# Supplementary Note: Substitutions in a Nanobody against a TnsA N-Terminal Domain

A glutamate on a strand is the most distinctive feature of this site: an acidic side chain with a tryptophan, a histidine and a valine close by, so a binder must satisfy a negative charge and greasy surface together. The target is the TnsA endonuclease N-terminal domain-containing protein from Eubacteriales. TnsA is best known as part of the machinery that cuts DNA during Tn7-type transposition. The binder is a nanobody, numbered here sequentially along the chain, not by an antibody scheme.

Everything below, structures and outcomes alike, is computed; nothing has been measured in an assay.

Target sequence: MRKQIQKERCTKIKLEKCPRVCCLYDKVQLAVARMLNADPSIVQIECNIPLSLDEIPNDDLNLPSETYTTDFVIHFTDGKTAVREAVFRSHLSRPSVAERLELSRRYWQQQGIDDWGIIIDKERVP

Starting nanobody sequence: QVQLQESGGGLVQAGGSLRLSCAASGNLARIYAVGWYRQAPGKEREFVAAISNDGIAHYADSVKGRFTISRDNAKNTVYLQMNSLKPEDTAVYYCASGSQKYWGQGTQVTVSS

The glutamate is Glu46 of the target. In the starting model, binder Tyr32 (CDR1) and Ser52 (CDR2) both hydrogen-bond to it, and Tyr32 also packs against target Val73, Trp108 and Ile113. In CDR3, binder Lys101 forms a salt bridge with target Asp114. Framework residues Tyr37 and Phe47 lie against target Gly79. Each mutant below is built on the running best, which it replaces only if it is predicted to bind better.

## 1. I56N/H58P

Both substitutions fall in CDR2. In the starting design, Ile56 packs against target Pro19, Arg20 and Glu46, while His58 packs against Val43, Gln44 and His75. With the pair in place, predicted affinity is higher, and the mutant becomes the running best. Asn56 keeps Pro19 and Glu46 and adds a hydrogen bond to Glu46; Pro58 holds all the contacts of the histidine. Binder Asp54 also now packs on target Ile49. A polar side chain plausibly suits Glu46 better than isoleucine does, though the two changes are not separated.

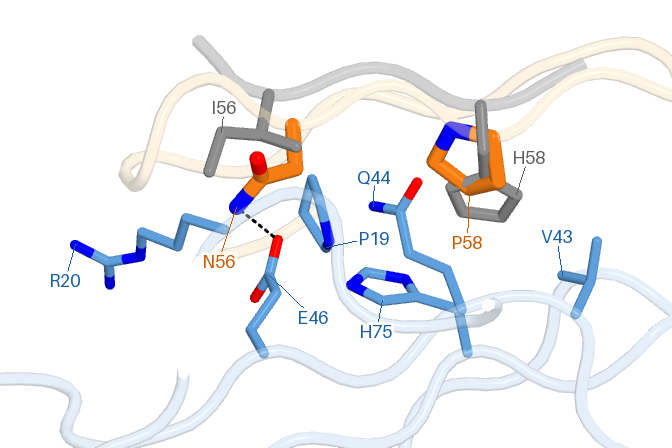
Close-up of I56N and H58P, with the old side chains gray, the new ones orange and target residues Pro19, Arg20, Val43, Gln44, Glu46 and His75 blue. Only one of the repeated predictions is pictured each time, with dashes for its possible hydrogen bonds; a bond that most other predictions lack is treated as absent in the text.

## 2. R30M/S99K

Arg30, in CDR1, forms a salt bridge with target Glu55. Ser99, in CDR3, makes only slight contact with Gly112. For this mutant, predicted affinity is much lower, and the running best stands. The model does not place the new side chains reliably, so their contacts cannot be read. Methionine has no charge to offer Glu55, which may be part of the cost; the share due to Lys99 is unknown.

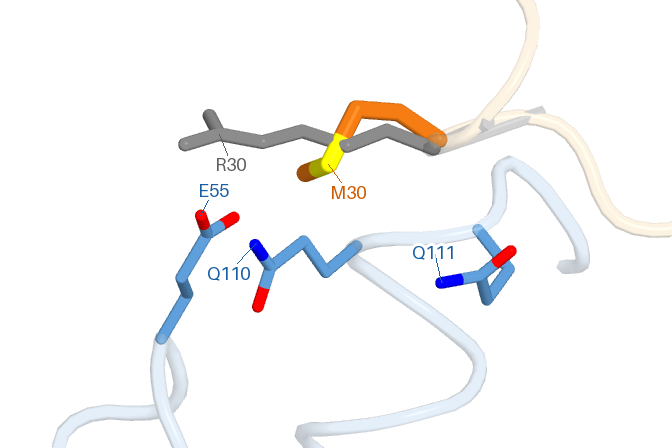
Close-up of R30M beside target residues Glu55, Gln110 and Gln111.

## 3. R30L/S52G/D54E

Arg30 is replaced again, this time with two CDR2 residues. Ser52 hydrogen-bonds to target Glu46. Binder Asp54 forms a salt bridge with Arg20 and packs on Ile49, but lies close to the like-charged Glu46. The triple mutant is not carried forward: its predicted affinity is much lower. No trustworthy placement emerges for the new residues. Leucine and glycine both remove polar groups that had partners on the target, a likely but unseparated contribution.

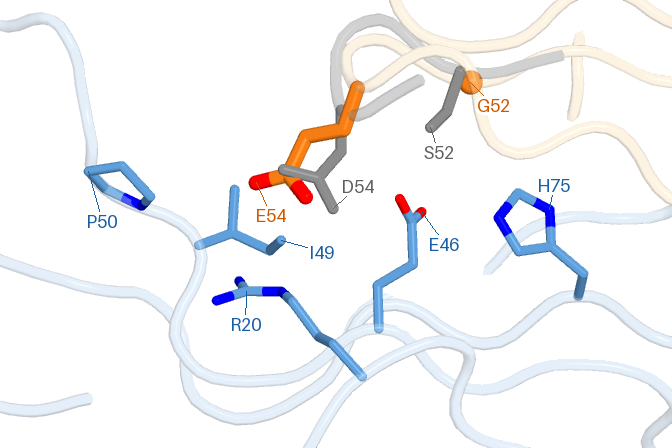
Close-up of S52G and D54E with target residues Arg20, Glu46, Ile49, Pro50 and His75.

## 4. S52T

This single substitution tests position 52 alone, where Ser52 hydrogen-bonds to target Glu46. Much lower predicted affinity results, and the running best is kept. Thr52 only grazes Glu46 and His75, without the hydrogen bond, while Asp54 loses its packing on Ile49 and Pro58 its packing on Val43. Threonine still carries a hydroxyl, so polarity does not explain the loss; its extra bulk may fit poorly in this setting.

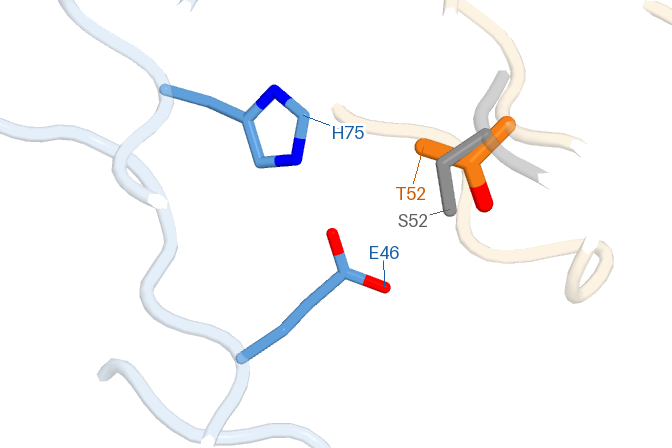
Close-up of S52T with target residues Glu46 and His75.

## 5. S52R/G98A/K101R

Here Ser52, the partner of Glu46, changes together with two CDR3 residues. Gly98 shares a backbone-to-backbone hydrogen bond with target Thr81, and Lys101 forms a salt bridge with Asp114. Predicted affinity is much lower, so the mutant is set aside. Its interface is not modelled with confidence. Arginine at 101 keeps the positive charge, and arginine at 52 could in principle attract Glu46, so charge is a poor explanation; the size of Arg52 is a more likely problem.

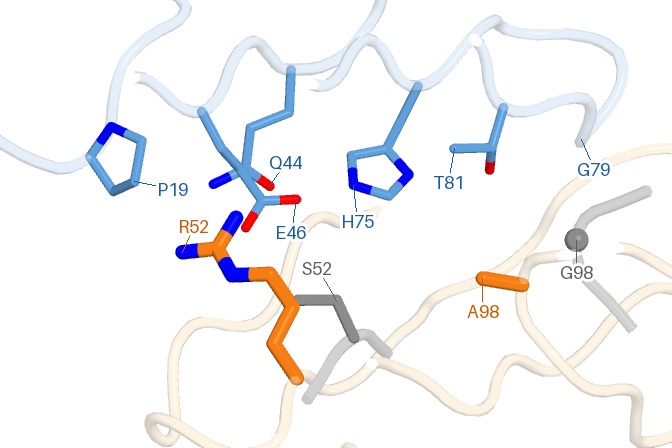
Close-up of S52R and G98A with target residues Pro19, Gln44, Glu46, His75, Gly79 and Thr81.

## 6. I31R/Y59W/G98A

Ile31 in CDR1 lightly touches target Gln111, and Tyr59 in CDR2 lightly touches Val43. Gly98 again contributes its backbone hydrogen bond to Thr81. The running best survives this comparison, as the mutant's predicted affinity is much lower. The new contacts are too uncertain to interpret. Nothing here shows which of the three substitutions matters most.

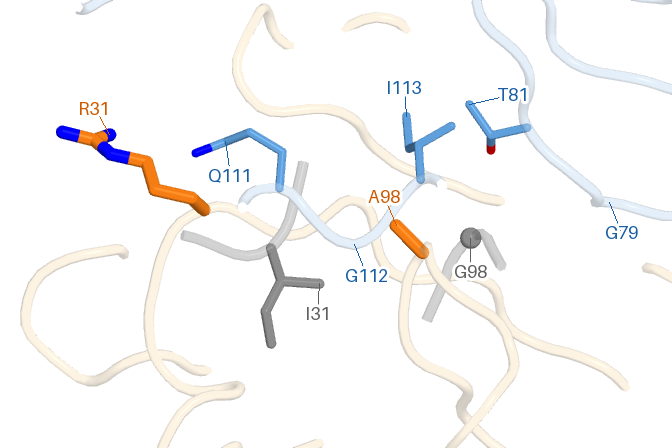
Close-up of I31R and G98A, the mutant laid onto the earlier design's pose, with target residues Gly79, Thr81, Gln111, Gly112 and Ile113.

## 7. N56Q/G98E/Q100E

Asn56 packs on target Pro19 and Glu46 and hydrogen-bonds to Glu46. Gly98 pairs through its backbone with Thr81. The side chain of Gln100, in CDR3, hydrogen-bonds to the backbone of Asp78 and packs on Lys80. Once more predicted affinity is much lower, and the mutant is dropped. The model gives no dependable contacts for the replacements. Gln56 retains an amide, so loss of polarity there is not an obvious cause, and the contacts do not settle the matter.

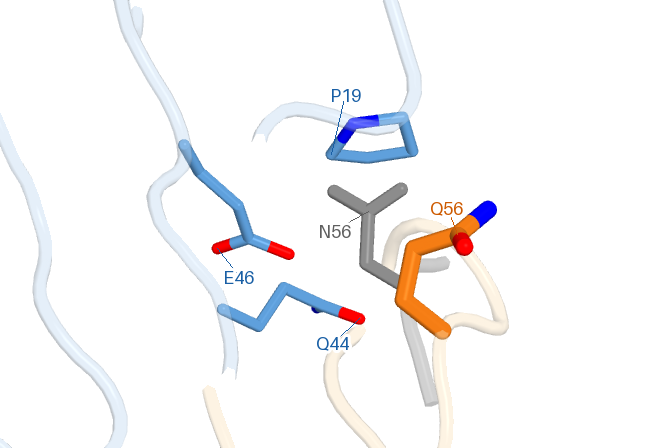
Close-up of N56Q with target residues Pro19, Gln44 and Glu46.

## 8. R30E

Arg30 changes alone, reversing the charge that forms the salt bridge with target Glu55. Predicted affinity is lower, though the drop is smaller than in the mutants just before it, and the running best remains. Glu30 now sits close to Glu55, and Pro58 no longer packs on Val43. Repulsion between two acidic side chains is the likely reason.

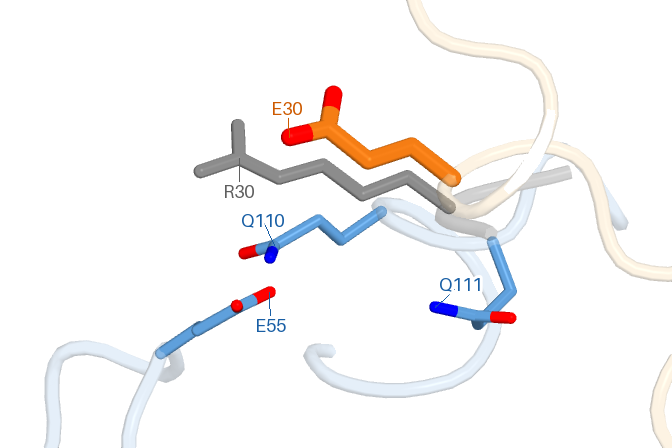
Close-up of R30E with target residues Glu55, Gln110 and Gln111.

## 9. I31P

Ile31 makes only slight contact with target Gln111, and here it is the sole residue replaced. The mutant has much lower predicted affinity and is not kept. Pro31 touches Gln111 just as lightly, so the contacts do not account for the fall. Proline restricts the backbone, and it may disturb the shape of CDR1.

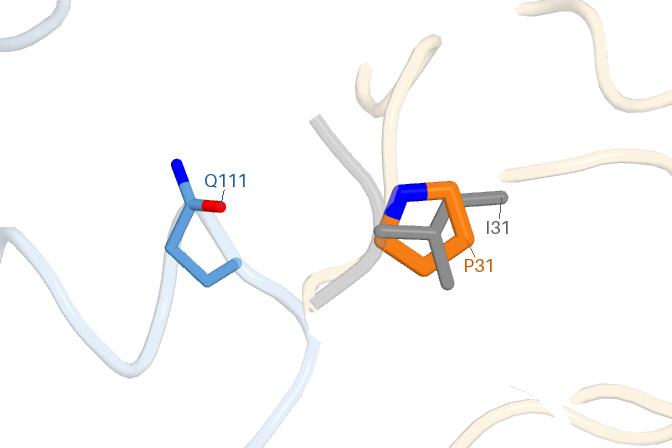
Close-up of I31P with target residue Gln111.

## 10. D54K

Binder Asp54 has mixed surroundings: a salt bridge with target Arg20, packing on Ile49, and the like charge of Glu46 nearby. Swapping it for lysine leaves predicted affinity essentially unchanged, and the running best keeps its aspartate. Lys54 still packs on Ile49, and its backbone hydrogen-bonds to Arg20. Losing the attraction to Arg20 and the repulsion from Glu46 may roughly cancel out.

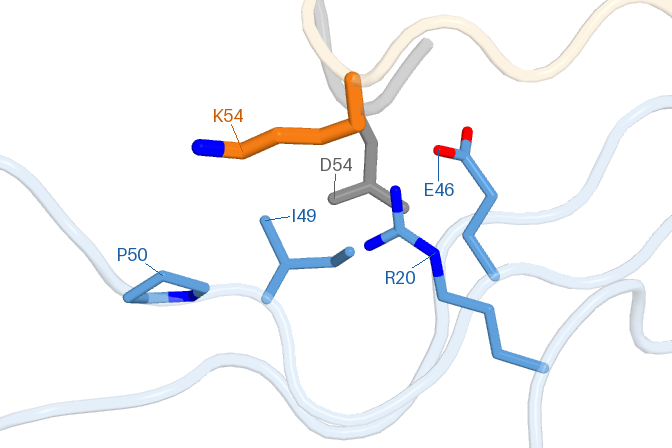
Close-up of D54K with target residues Arg20, Glu46, Ile49 and Pro50.

## 11. S52T/D54T/P58N

Three CDR2 residues change together. Ser52 hydrogen-bonds to target Glu46; Asp54 pairs with Arg20, packs on Ile49 and lies near Glu46; Pro58 packs on Val43, Gln44 and His75. This time predicted affinity is higher, and the triple mutant becomes the running best. Thr52 and Thr54 both hydrogen-bond to Glu46, and Thr52 packs on it too, whereas Asn58 merely brushes its former partners. In CDR1, the Arg30 backbone gains a hydrogen bond to Gln111. Tyr32 gains a hydrogen bond to His75 and packing on it, but gives up packing on Glu46 and Ile113. Removing a negative charge beside Glu46 may help, though the trio cannot be divided.

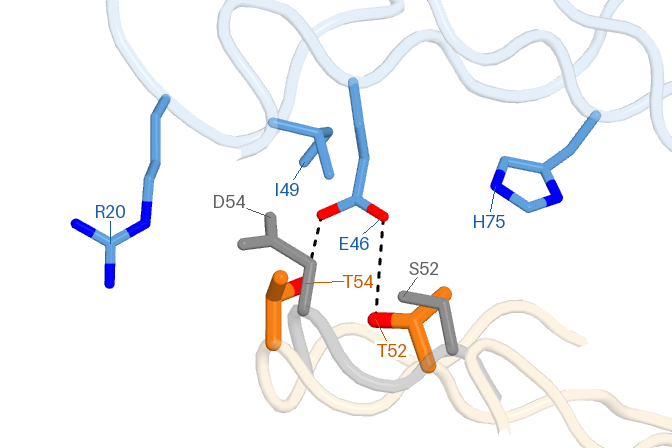
Close-up of S52T and D54T with target residues Arg20, Glu46, Ile49 and His75.

## 12. I31L/Y32F/S99D

Ile31 still only skims target Gln111. Tyr32 hydrogen-bonds to Glu46 and His75 and packs on Val73, His75, Trp108 and Gln111. The Ser99 side chain hydrogen-bonds to the backbone of Thr81. Predicted affinity comes out much lower, leaving the running best in place. Phe32 keeps Val73 and Trp108 but loses the hydrogen bonds to Glu46 and His75, while Asp99 packs on Gly112 close to the like-charged Asp114. Phenylalanine's missing hydroxyl is a plausible part of the loss.

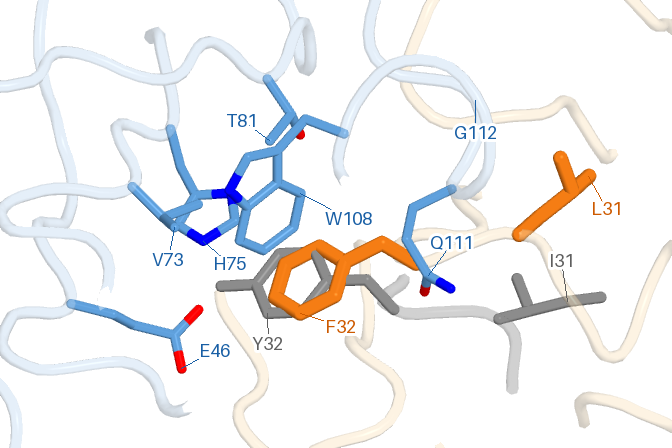
Close-up of I31L and Y32F with target residues Glu46, Val73, His75, Thr81, Trp108, Gln111 and Gly112.

## 13. R30K/Y32N/S99N

Arg30 pairs with target Glu55 and packs on it. Tyr32 bridges Glu46, His75 and the greasy surface around Trp108, and Ser99 holds the backbone of Thr81. The mutant's predicted affinity is much lower, and it goes no further. Its side chains have no reliable modelled position. Lysine preserves the charge at 30, so the loss of an aromatic ring at 32 is one likely contributor among the three.

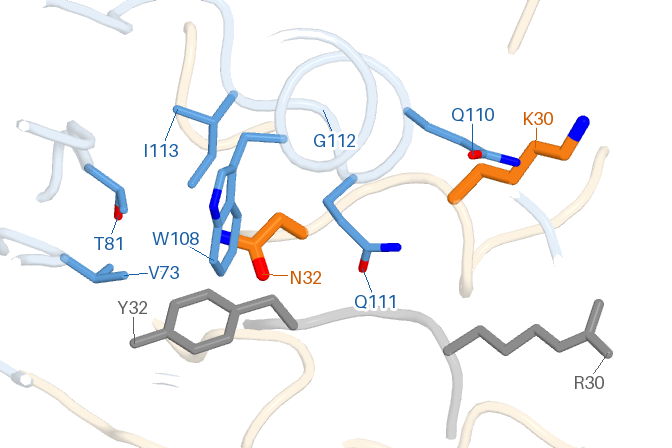
Close-up of R30K and Y32N with target residues Val73, Thr81, Trp108, Gln110, Gln111, Gly112 and Ile113.

## 14. T52K

Thr52 hydrogen-bonds to target Glu46 and packs on it. Replaced alone by lysine, it yields much lower predicted affinity, and the running best is unchanged. Where Lys52 settles is unclear in the model. An opposite charge near Glu46 evidently does not rescue the mutant; lysine's length may be too much for this position.

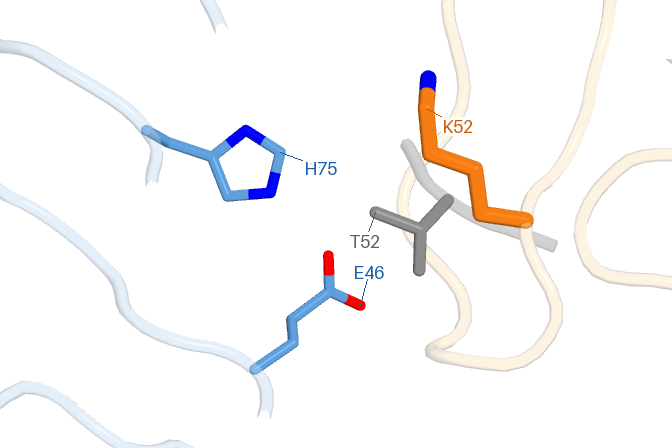
Close-up of T52K with target residues Glu46 and His75.

## 15. A33T

Ala33, in CDR1, has no steady contact with the target. Its substitution by threonine gives higher predicted affinity, and the mutant becomes the running best. Thr33 itself only grazes target Thr81. Elsewhere, Ser99 gains a backbone-to-backbone hydrogen bond with Gly112 and packing on Ile113, while Tyr37 loses packing on Gly79. The benefit may therefore be indirect, but the contacts do not show how it arises.

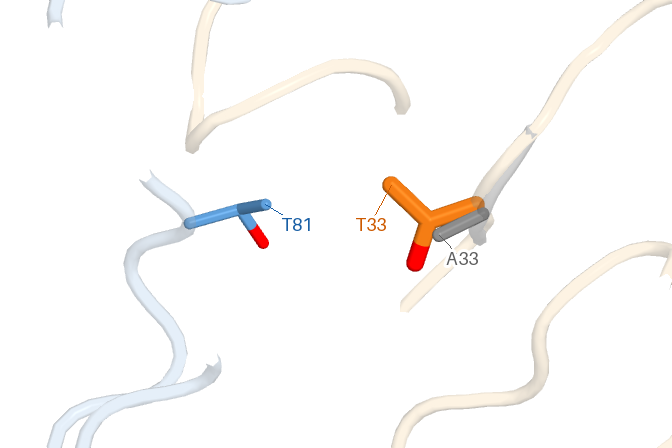
Close-up of A33T with target residue Thr81.

## 16. R30Y/G98N

Arg30 now forms salt bridges with target Asp54 and Glu55, and its backbone hydrogen-bonds to Gln111. Gly98 lightly touches Gln111, Gly112 and Ile113. Predicted affinity is much lower for the double mutant, and the running best holds. Tyr30 packs on Gln110 instead, and the Asn98 side chain hydrogen-bonds to the backbone of Gly112. Tyr32 loses its contacts with His75. Tyrosine cannot replace arginine's charge opposite two acidic residues, a probable part of the cost.

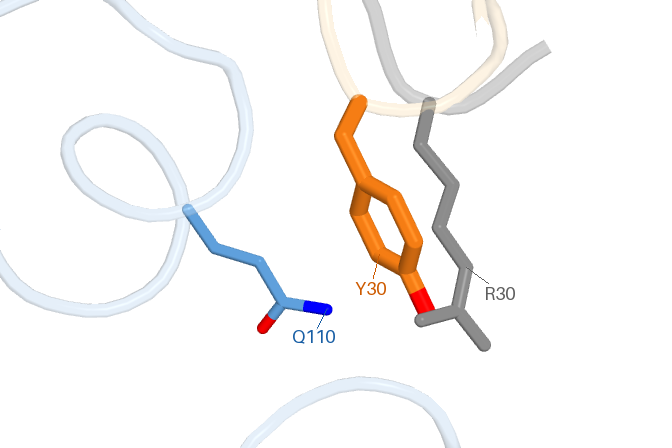
Close-up of R30Y, the old binder laid onto the new pose, with target residue Gln110.

## Final design

The overall best is the A33T mutant of section 15. Relative to the start it carries A33T, S52T, D54T, I56N and H58N, and its predicted affinity is far higher.

Final nanobody sequence: QVQLQESGGGLVQAGGSLRLSCAASGNLARIYTVGWYRQAPGKEREFVAAITNTGNANYADSVKGRFTISRDNAKNTVYLQMNSLKPEDTAVYYCASGSQKYWGQGTQVTVSS

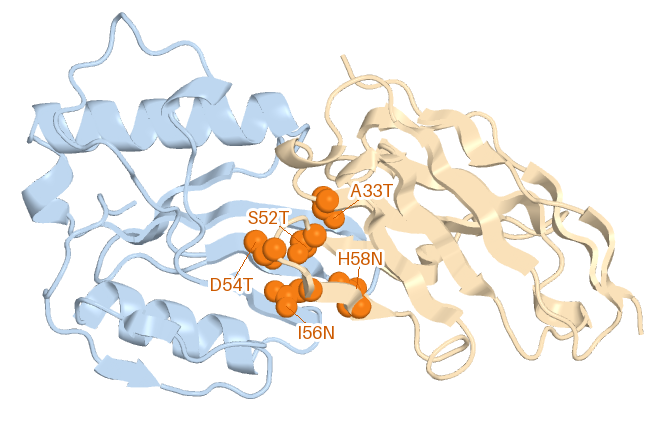
The whole final complex, with the target pale blue, the binder pale orange and the side chains that differ from the start shown as orange spheres.

## What this target wants from a binder

The predictions favor a polar, mostly uncharged group around target Glu46. Tyr32, Thr54 and Asn56 hydrogen-bond to it in the final model, and Tyr32 adds an aromatic ring against Val73, His75 and Trp108. Phenylalanine and asparagine at 32 both fare badly, though always with other changes.

Position 30 favors arginine, facing target Asp54 and Glu55. Glutamate is worse on its own; lysine, methionine, leucine and tyrosine fail only in company, so their individual costs remain open.

Position 52 favors a small hydroxyl side chain, but its neighbors matter: threonine fails alone beside Asp54 and Pro58, yet belongs to the successful trio with Thr54 and Asn58. Lysine is poor by itself. Position 54 appears more tolerant, since lysine matches aspartate there.

In CDR3, Ser99, Gln100 and Lys101 reach Thr81, Asp78 and Asp114. Every mutant that alters this loop, Gly98 included, does worse, but never through a CDR3 change alone, so leaving it intact is a cautious choice, not a proven rule.

The clearest things to avoid are a negative charge at 30, proline at 31 and a long basic side chain at 52. Threonine at 33 shows that a residue with little direct contact can still improve the prediction.